# A helical minibinder on a bacterial L,D-transpeptidase domain

A phenylalanine stands out from a strand of the target, a bacterial L,D-TPase catalytic domain-containing protein. Its ring belongs to a hydrophobic surface that stretches from an acidic loop to the N-terminal helix. All structures and outcomes described here are computed, and none has been tested by experiment.

Target sequence: MLWSELYNLVLDKLPGTSLLMDQRPFIYIDTRKQLLHWIDIDQAGNKTYSVSTASNGLGNRIDSCKTPIGIHCIKQKIGAGEPLGMVFSARQATGRVSNKTDNREEDEITSRILWLDGMEQGFNKGGDHDSSSRYIYIHGTSDEKRIGESVSAGCIRMKNTDVIDLFDQVVVNDVVIIQ

Starting binder, 63 residues: MSEIEKELKEATKELLKDQKIKTLQEKATAAFLIVKLVNRAFKNDKEKAEKFAKELVEIIANY

Predicted starting complex, target first:
């Protein structure tokens, strides 16, 4: 493959090159290492957090239970001001704070939600390959002991303190790259 | 080659190796990340940023 073909694909991968030239910090999720990097070159410090992505691996199709790949953005931030461990259901705070000694088998969505939207039409946006309508989040978890292991059903799980810290750093439309 | 250029080149090679990047889609996503990093590292010299970004994308393309 010619480098110029790949470079032009990068320039044309998203409508409008403004996201490529955007100077805001951005998120890179390394699914092989189970790490999320918040990258801010101007402040001389990146932040790195442990994550848990899908046990089924990587995939963009609806109902695959896989973590989608490619270029995303933050569509919506949910949970501002909620206490650490607040349990969410259908993107609504339940009023219950998760008890870490609770031996629930199912993961709970806690603390904060960063709802992702795919930015690559026909790859992670639209049709049956749409990360937003699959409800792919970066979120806190009641199962912090497994952070660093690939145990989710598609979302990107974080420790509650970590997702709160990340939430306070990001804004809607910030870029999230998953690979 | 400056120290930041050397570091970005090594980071590109490590990204390709660590992520086992193989498909065109994976290469395109990796290239997007690298171009974004280069554009920030050389935000005050767009000509140098473009030239160096193309050099790193060539490494990805030939992997």

The phenylalanine is target F26, and binder helix 2 covers it with L33, K36, L37 and R40. Binder helix 3 lies against target W3, L6 and Y7, while helix 1 reaches a polar edge at target D30 and R32. Each variant is made from, and compared with, the working design, meaning the highest-ranked binder so far.

## The hydrophobic surface and its borders

R40E ranks far lower than the starting binder. Binder R40 lies against target F26 and I41 and hydrogen-bonds to the backbone of target R24 and I39. The variant cannot be placed reliably on the target. Glutamate cannot donate those bonds, and its charge is probably repelled by target D40 and D42.

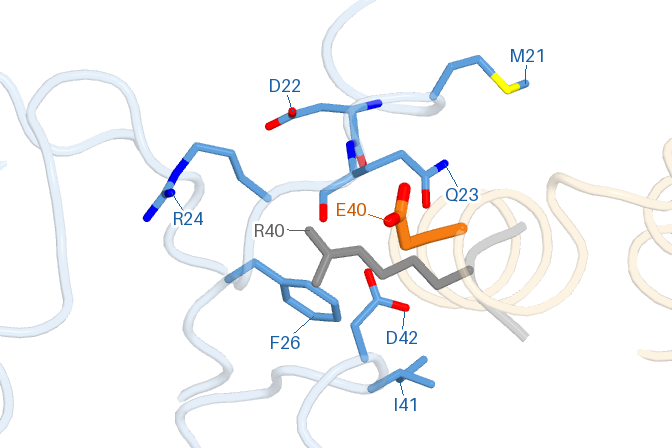
R40E, laid onto the earlier design's pose, with the old side chain gray, the new one orange and target residues including R24, F26, I41 and D42 blue. The close-ups each come from a single predicted structure, whose polar contacts are dashed; the description keeps to bonds found in a majority of the models.

L15Y leaves predicted affinity about unchanged and is not kept. Leucine only grazes target Y28, whereas tyrosine rests against it and hydrogen-bonds to target Y28 and Q179. Binder K54 meanwhile loses contact with target Y7, which may offset the gain.

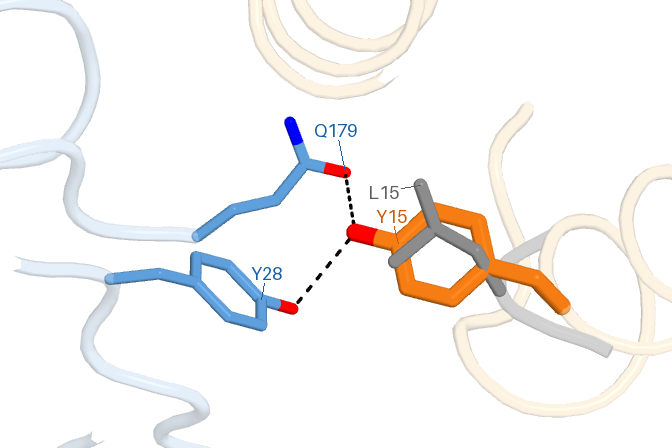
L15Y beside target Y28 and Q179.

With F32I, predicted affinity decreases sharply. Binder F32 sits among target V10, L14, L20, I71 and I177, and no dependable binding mode emerges without it. Isoleucine is also hydrophobic, but is probably too short to fill this pocket, and its β-branch suits a helix less well.

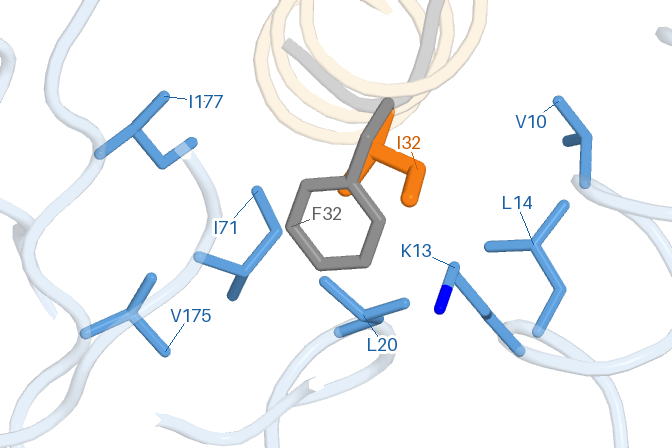
F32I among target V10, L14, L20, I71 and I177.

L24R is computed to be strongly unfavorable. Leucine, at the start of binder helix 2, touches target M1; with arginine, the binder's placement is uncertain. A charged group plausibly suits this nonpolar corner poorly.

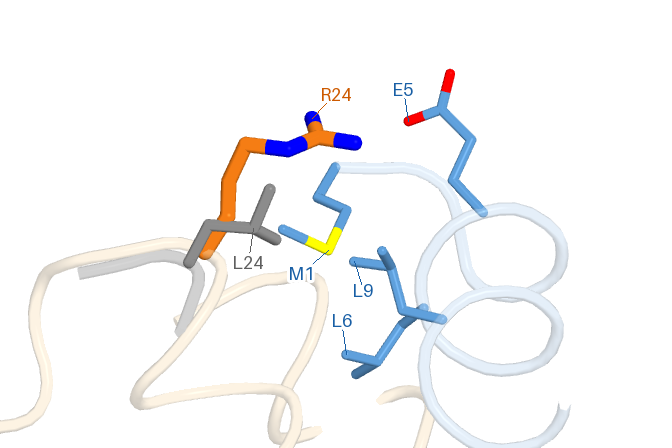
L24R near target M1, E5, L6 and L9.

R40S+E50N ranks lower. Serine still touches target I41 but gives up arginine's backbone hydrogen bonds and its contact with target F26. Binder E50 only brushes target Y7, and asparagine finds no lasting partner. Losing arginine is the likelier cause, though the pair does not separate the two effects.

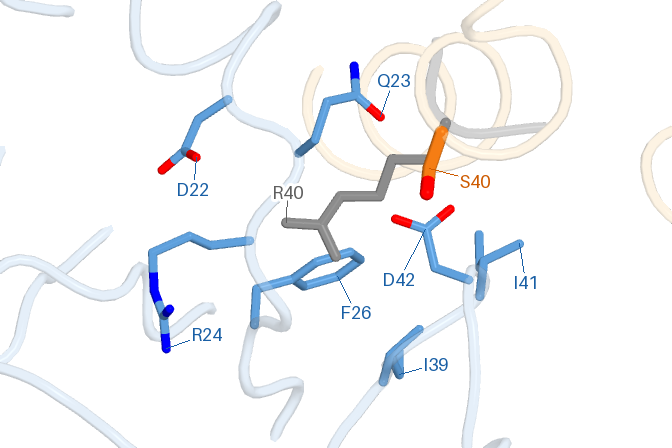
R40S with target R24, F26, I39 and I41.

Predicted affinity is lower for L24F+L37M. Phenylalanine keeps the contact with target M1 and adds target L9. Methionine, however, hardly reaches target F26, where leucine fits against both F26 and I39. That looser fit may outweigh any gain at binder position 24.

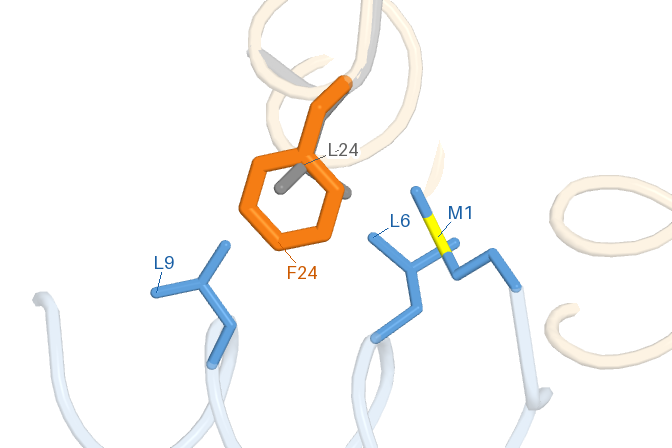
L24F beside target M1, L6 and L9.

## The polar edge and the face under helix 2

Q19H+K36M ranks higher and becomes the working design. Histidine preserves glutamine's hydrogen bond to target D30, adds packing against target R32 and Q179, and bonds to the Q179 backbone. Methionine stays on target F26 but loses lysine's contact with target V175 and its bond to the backbone of target L19. Nearby binder contacts with target L20 and M21 also lapse. Better engagement of the edge, removal of a charge from a hydrophobic surface, or both could explain the gain.

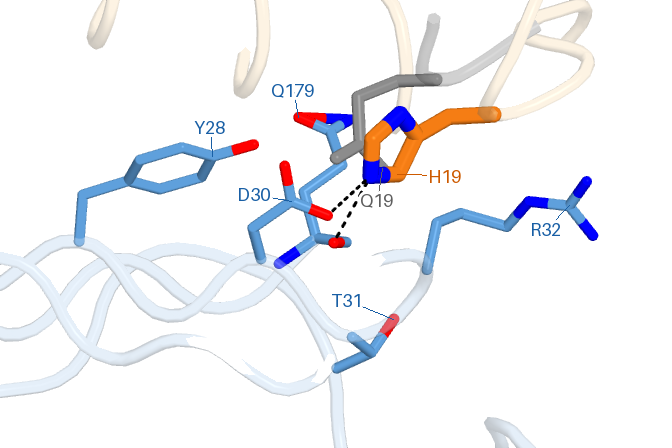
Q19H with target Y28, D30, R32 and Q179.

For A28L+V57K, predicted affinity decreases. Leucine touches target L9, as alanine does. Binder V57 nestles against target W3, L6 and Y7, whereas lysine merely skims target S4, and binder H19 also loses its hydrogen bonds. The lost hydrophobic packing on helix 3 is a plausible cause, but neither mutation is tested alone.

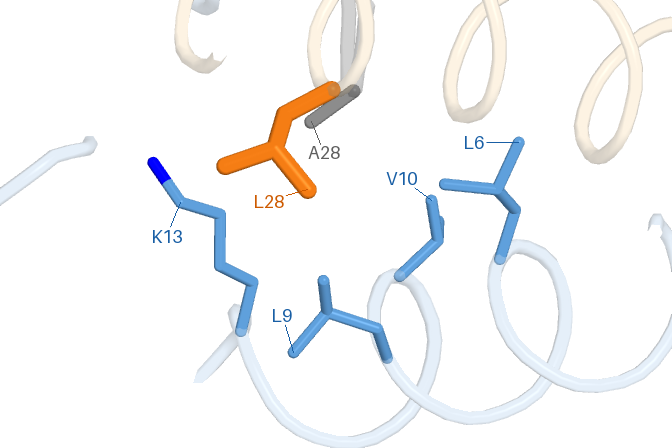
A28L near target L6, L9, V10 and K13.

R40W ranks far lower. In the working design, binder R40 lies against target F26, D40 and I41. Tryptophan keeps the latter two and exchanges F26 for target I39. Together with the glutamate and serine variants, this suggests that the acidic loop prefers a long, flexible, positive side chain.

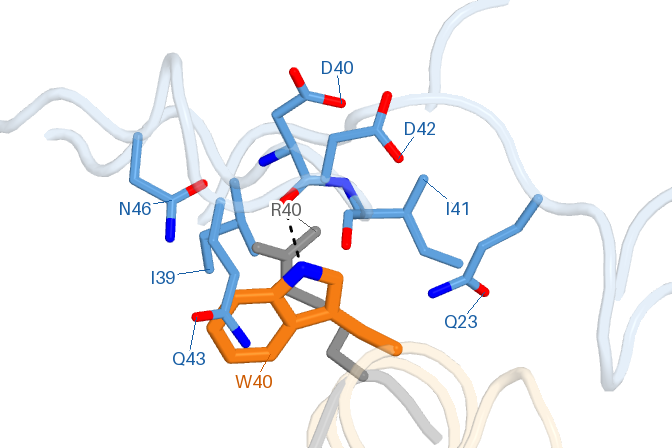
R40W beside target I39, D40, I41 and D42.

N39F is computed to be roughly neutral, so asparagine stays. Both side chains touch target L20, but the ring replaces a hydrogen bond to the backbone of target L19 with packing against target M21. The exchange appears to be even.

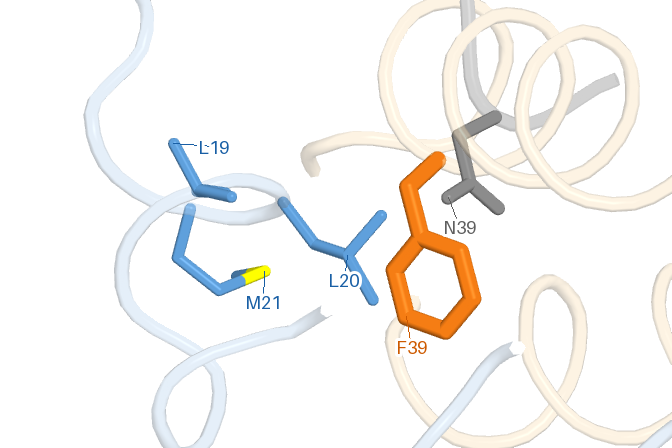
N39F with target L19, L20 and M21.

Predicted affinity is much lower with M36H. Methionine rests on target F26, and the histidine variant has no trustworthy docked structure. Lysine and methionine both offer a long, flexible chain here, which a shorter, rigid, polar ring probably cannot imitate.

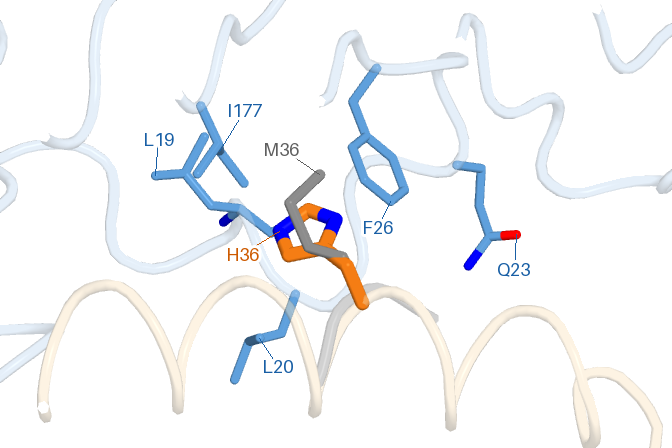
M36H among target L19, L20, F26 and I177.

A30Y ranks lower. Neither side chain makes more than glancing contact with target Q179. Elsewhere, binder H19 loses its packing against target R32, while binder D18 gains a salt bridge to target K33 and binder K43 meets target Q23. These mixed changes do not explain the result.

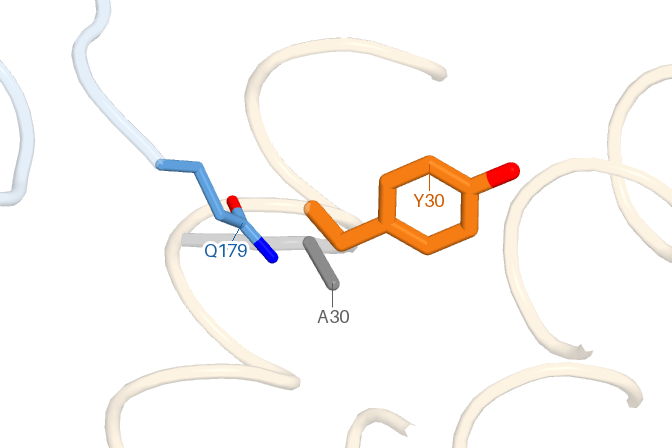
A30Y beside target Q179.

L37S+E58D is computed to be highly unfavorable. Binder L37 contacts target I39, and binder E58 lies along target W3; the variant has no reliable placement. Both mutations shorten a packing side chain and lower helix propensity, so either could be responsible.

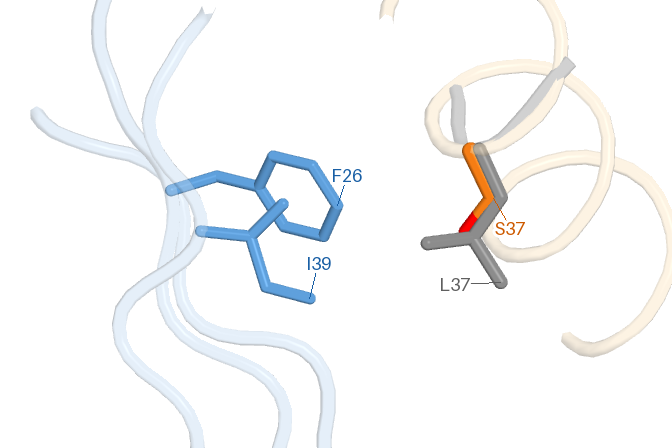
L37S, laid onto the earlier design's pose, with target F26 and I39.

## Around the target's two termini

I21V ranks about the same and is not carried forward. In the binder loop before helix 2, both residues barely reach target Q179, so a methyl group probably matters little.

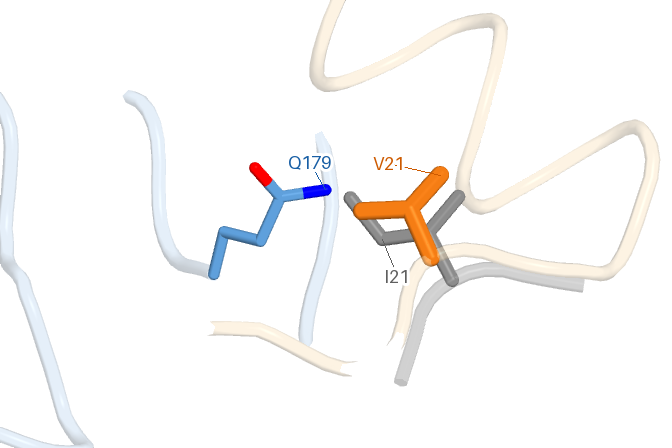
I21V near target Q179.

With K27S, predicted affinity decreases steeply. Binder K27 lies across target M1 and L6, and the serine variant yields no credible complex. Lysine likely serves here through its hydrocarbon stem, which serine lacks.

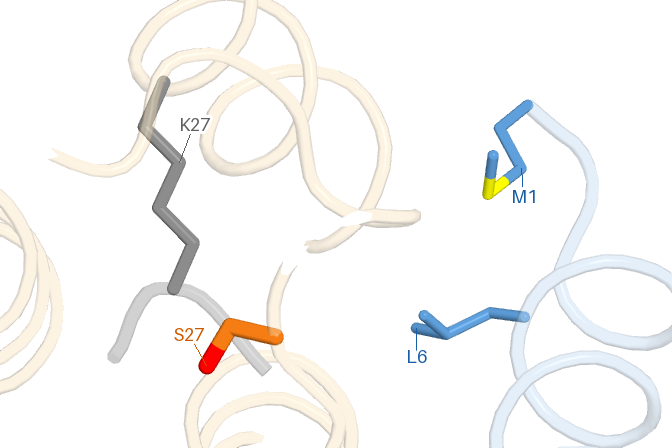
K27S with target M1 and L6.

L15Y, now made in the design carrying Q19H+K36M, ranks higher and is kept. Leucine's faint contact with target Y28 gives way to packing and a hydrogen bond between tyrosine and target Q179. Binder K43 gains a bond to the backbone of target I41, while binder H19 loses its bond to the backbone of target Q179. Since the same mutation is neutral in the starting binder, its value seems to depend on context, perhaps on H19 one helical turn away.

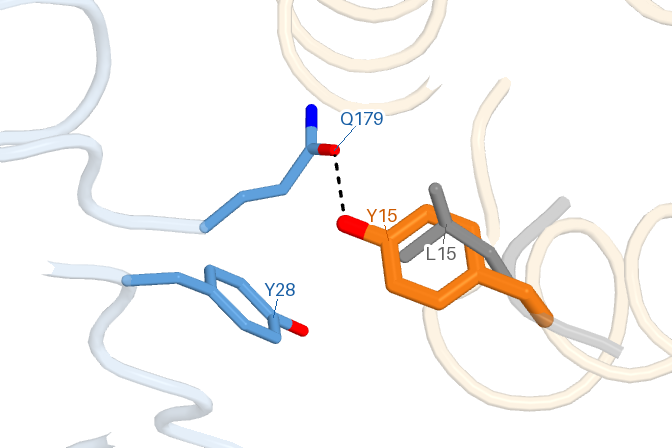
L15Y with target Y28 and Q179.

Predicted affinity increases with L8F+A28L, and both mutations are kept. Binder position 8 has no persistent target contact as either residue. At binder position 28, alanine touches only target L9, whereas leucine spans L6, L9 and V10. Binder D18, F32 and V35 also gain packing against target R32, V175 and V10, respectively, and binder K20 no longer sits near the like charge of target R32. Fuller packing by leucine is an attractive explanation, and would point to V57K as the problem in A28L+V57K, but an indirect contribution from L8F remains possible.

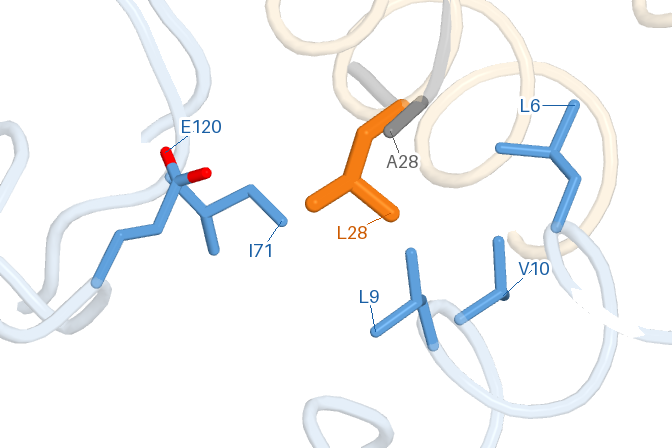
A28L among target L6, L9, V10 and I71.

## The interface as a whole

The best design overall carries L8F+L15Y+Q19H+A28L+K36M. It ranks far higher than the starting binder, and its interface is predicted with confidence.

Final sequence: MSEIEKEFKEATKEYLKDHKIKTLQEKLTAAFLIVMLVNRAFKNDKEKAEKFAKELVEIIANY

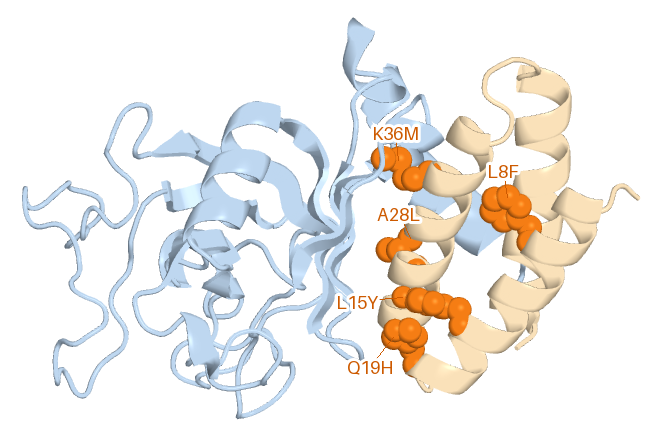
The whole final complex, with the target pale blue, the binder pale orange and side chains that differ from the start as orange spheres.

The predictions favor a binder whose helix 2 presents a well-filled hydrophobic face. That means a large aromatic ring at position 32, leucine at 24 and 28 toward the target's N-terminus, and L33, a flexible M36 and L37 around target F26. Long, positive side chains suit binder position 27, where the stem can pack, and position 40, beside the acidic loop. On the flanks, the favored designs keep binder V57 and E58 against the target's N-terminal helix and bring hydrogen-bonding rings, binder Y15 and H19, to the polar edge. Support for binder positions 19, 28, 37, 57 and 58 comes from paired mutations, and for L33 from contacts alone.

The predictions disfavor shortening the binder's packing side chains, placing a charge at position 24 or 57, putting tyrosine at 30 or histidine at 36, and replacing R40 with an acidic, small or bulky aromatic residue.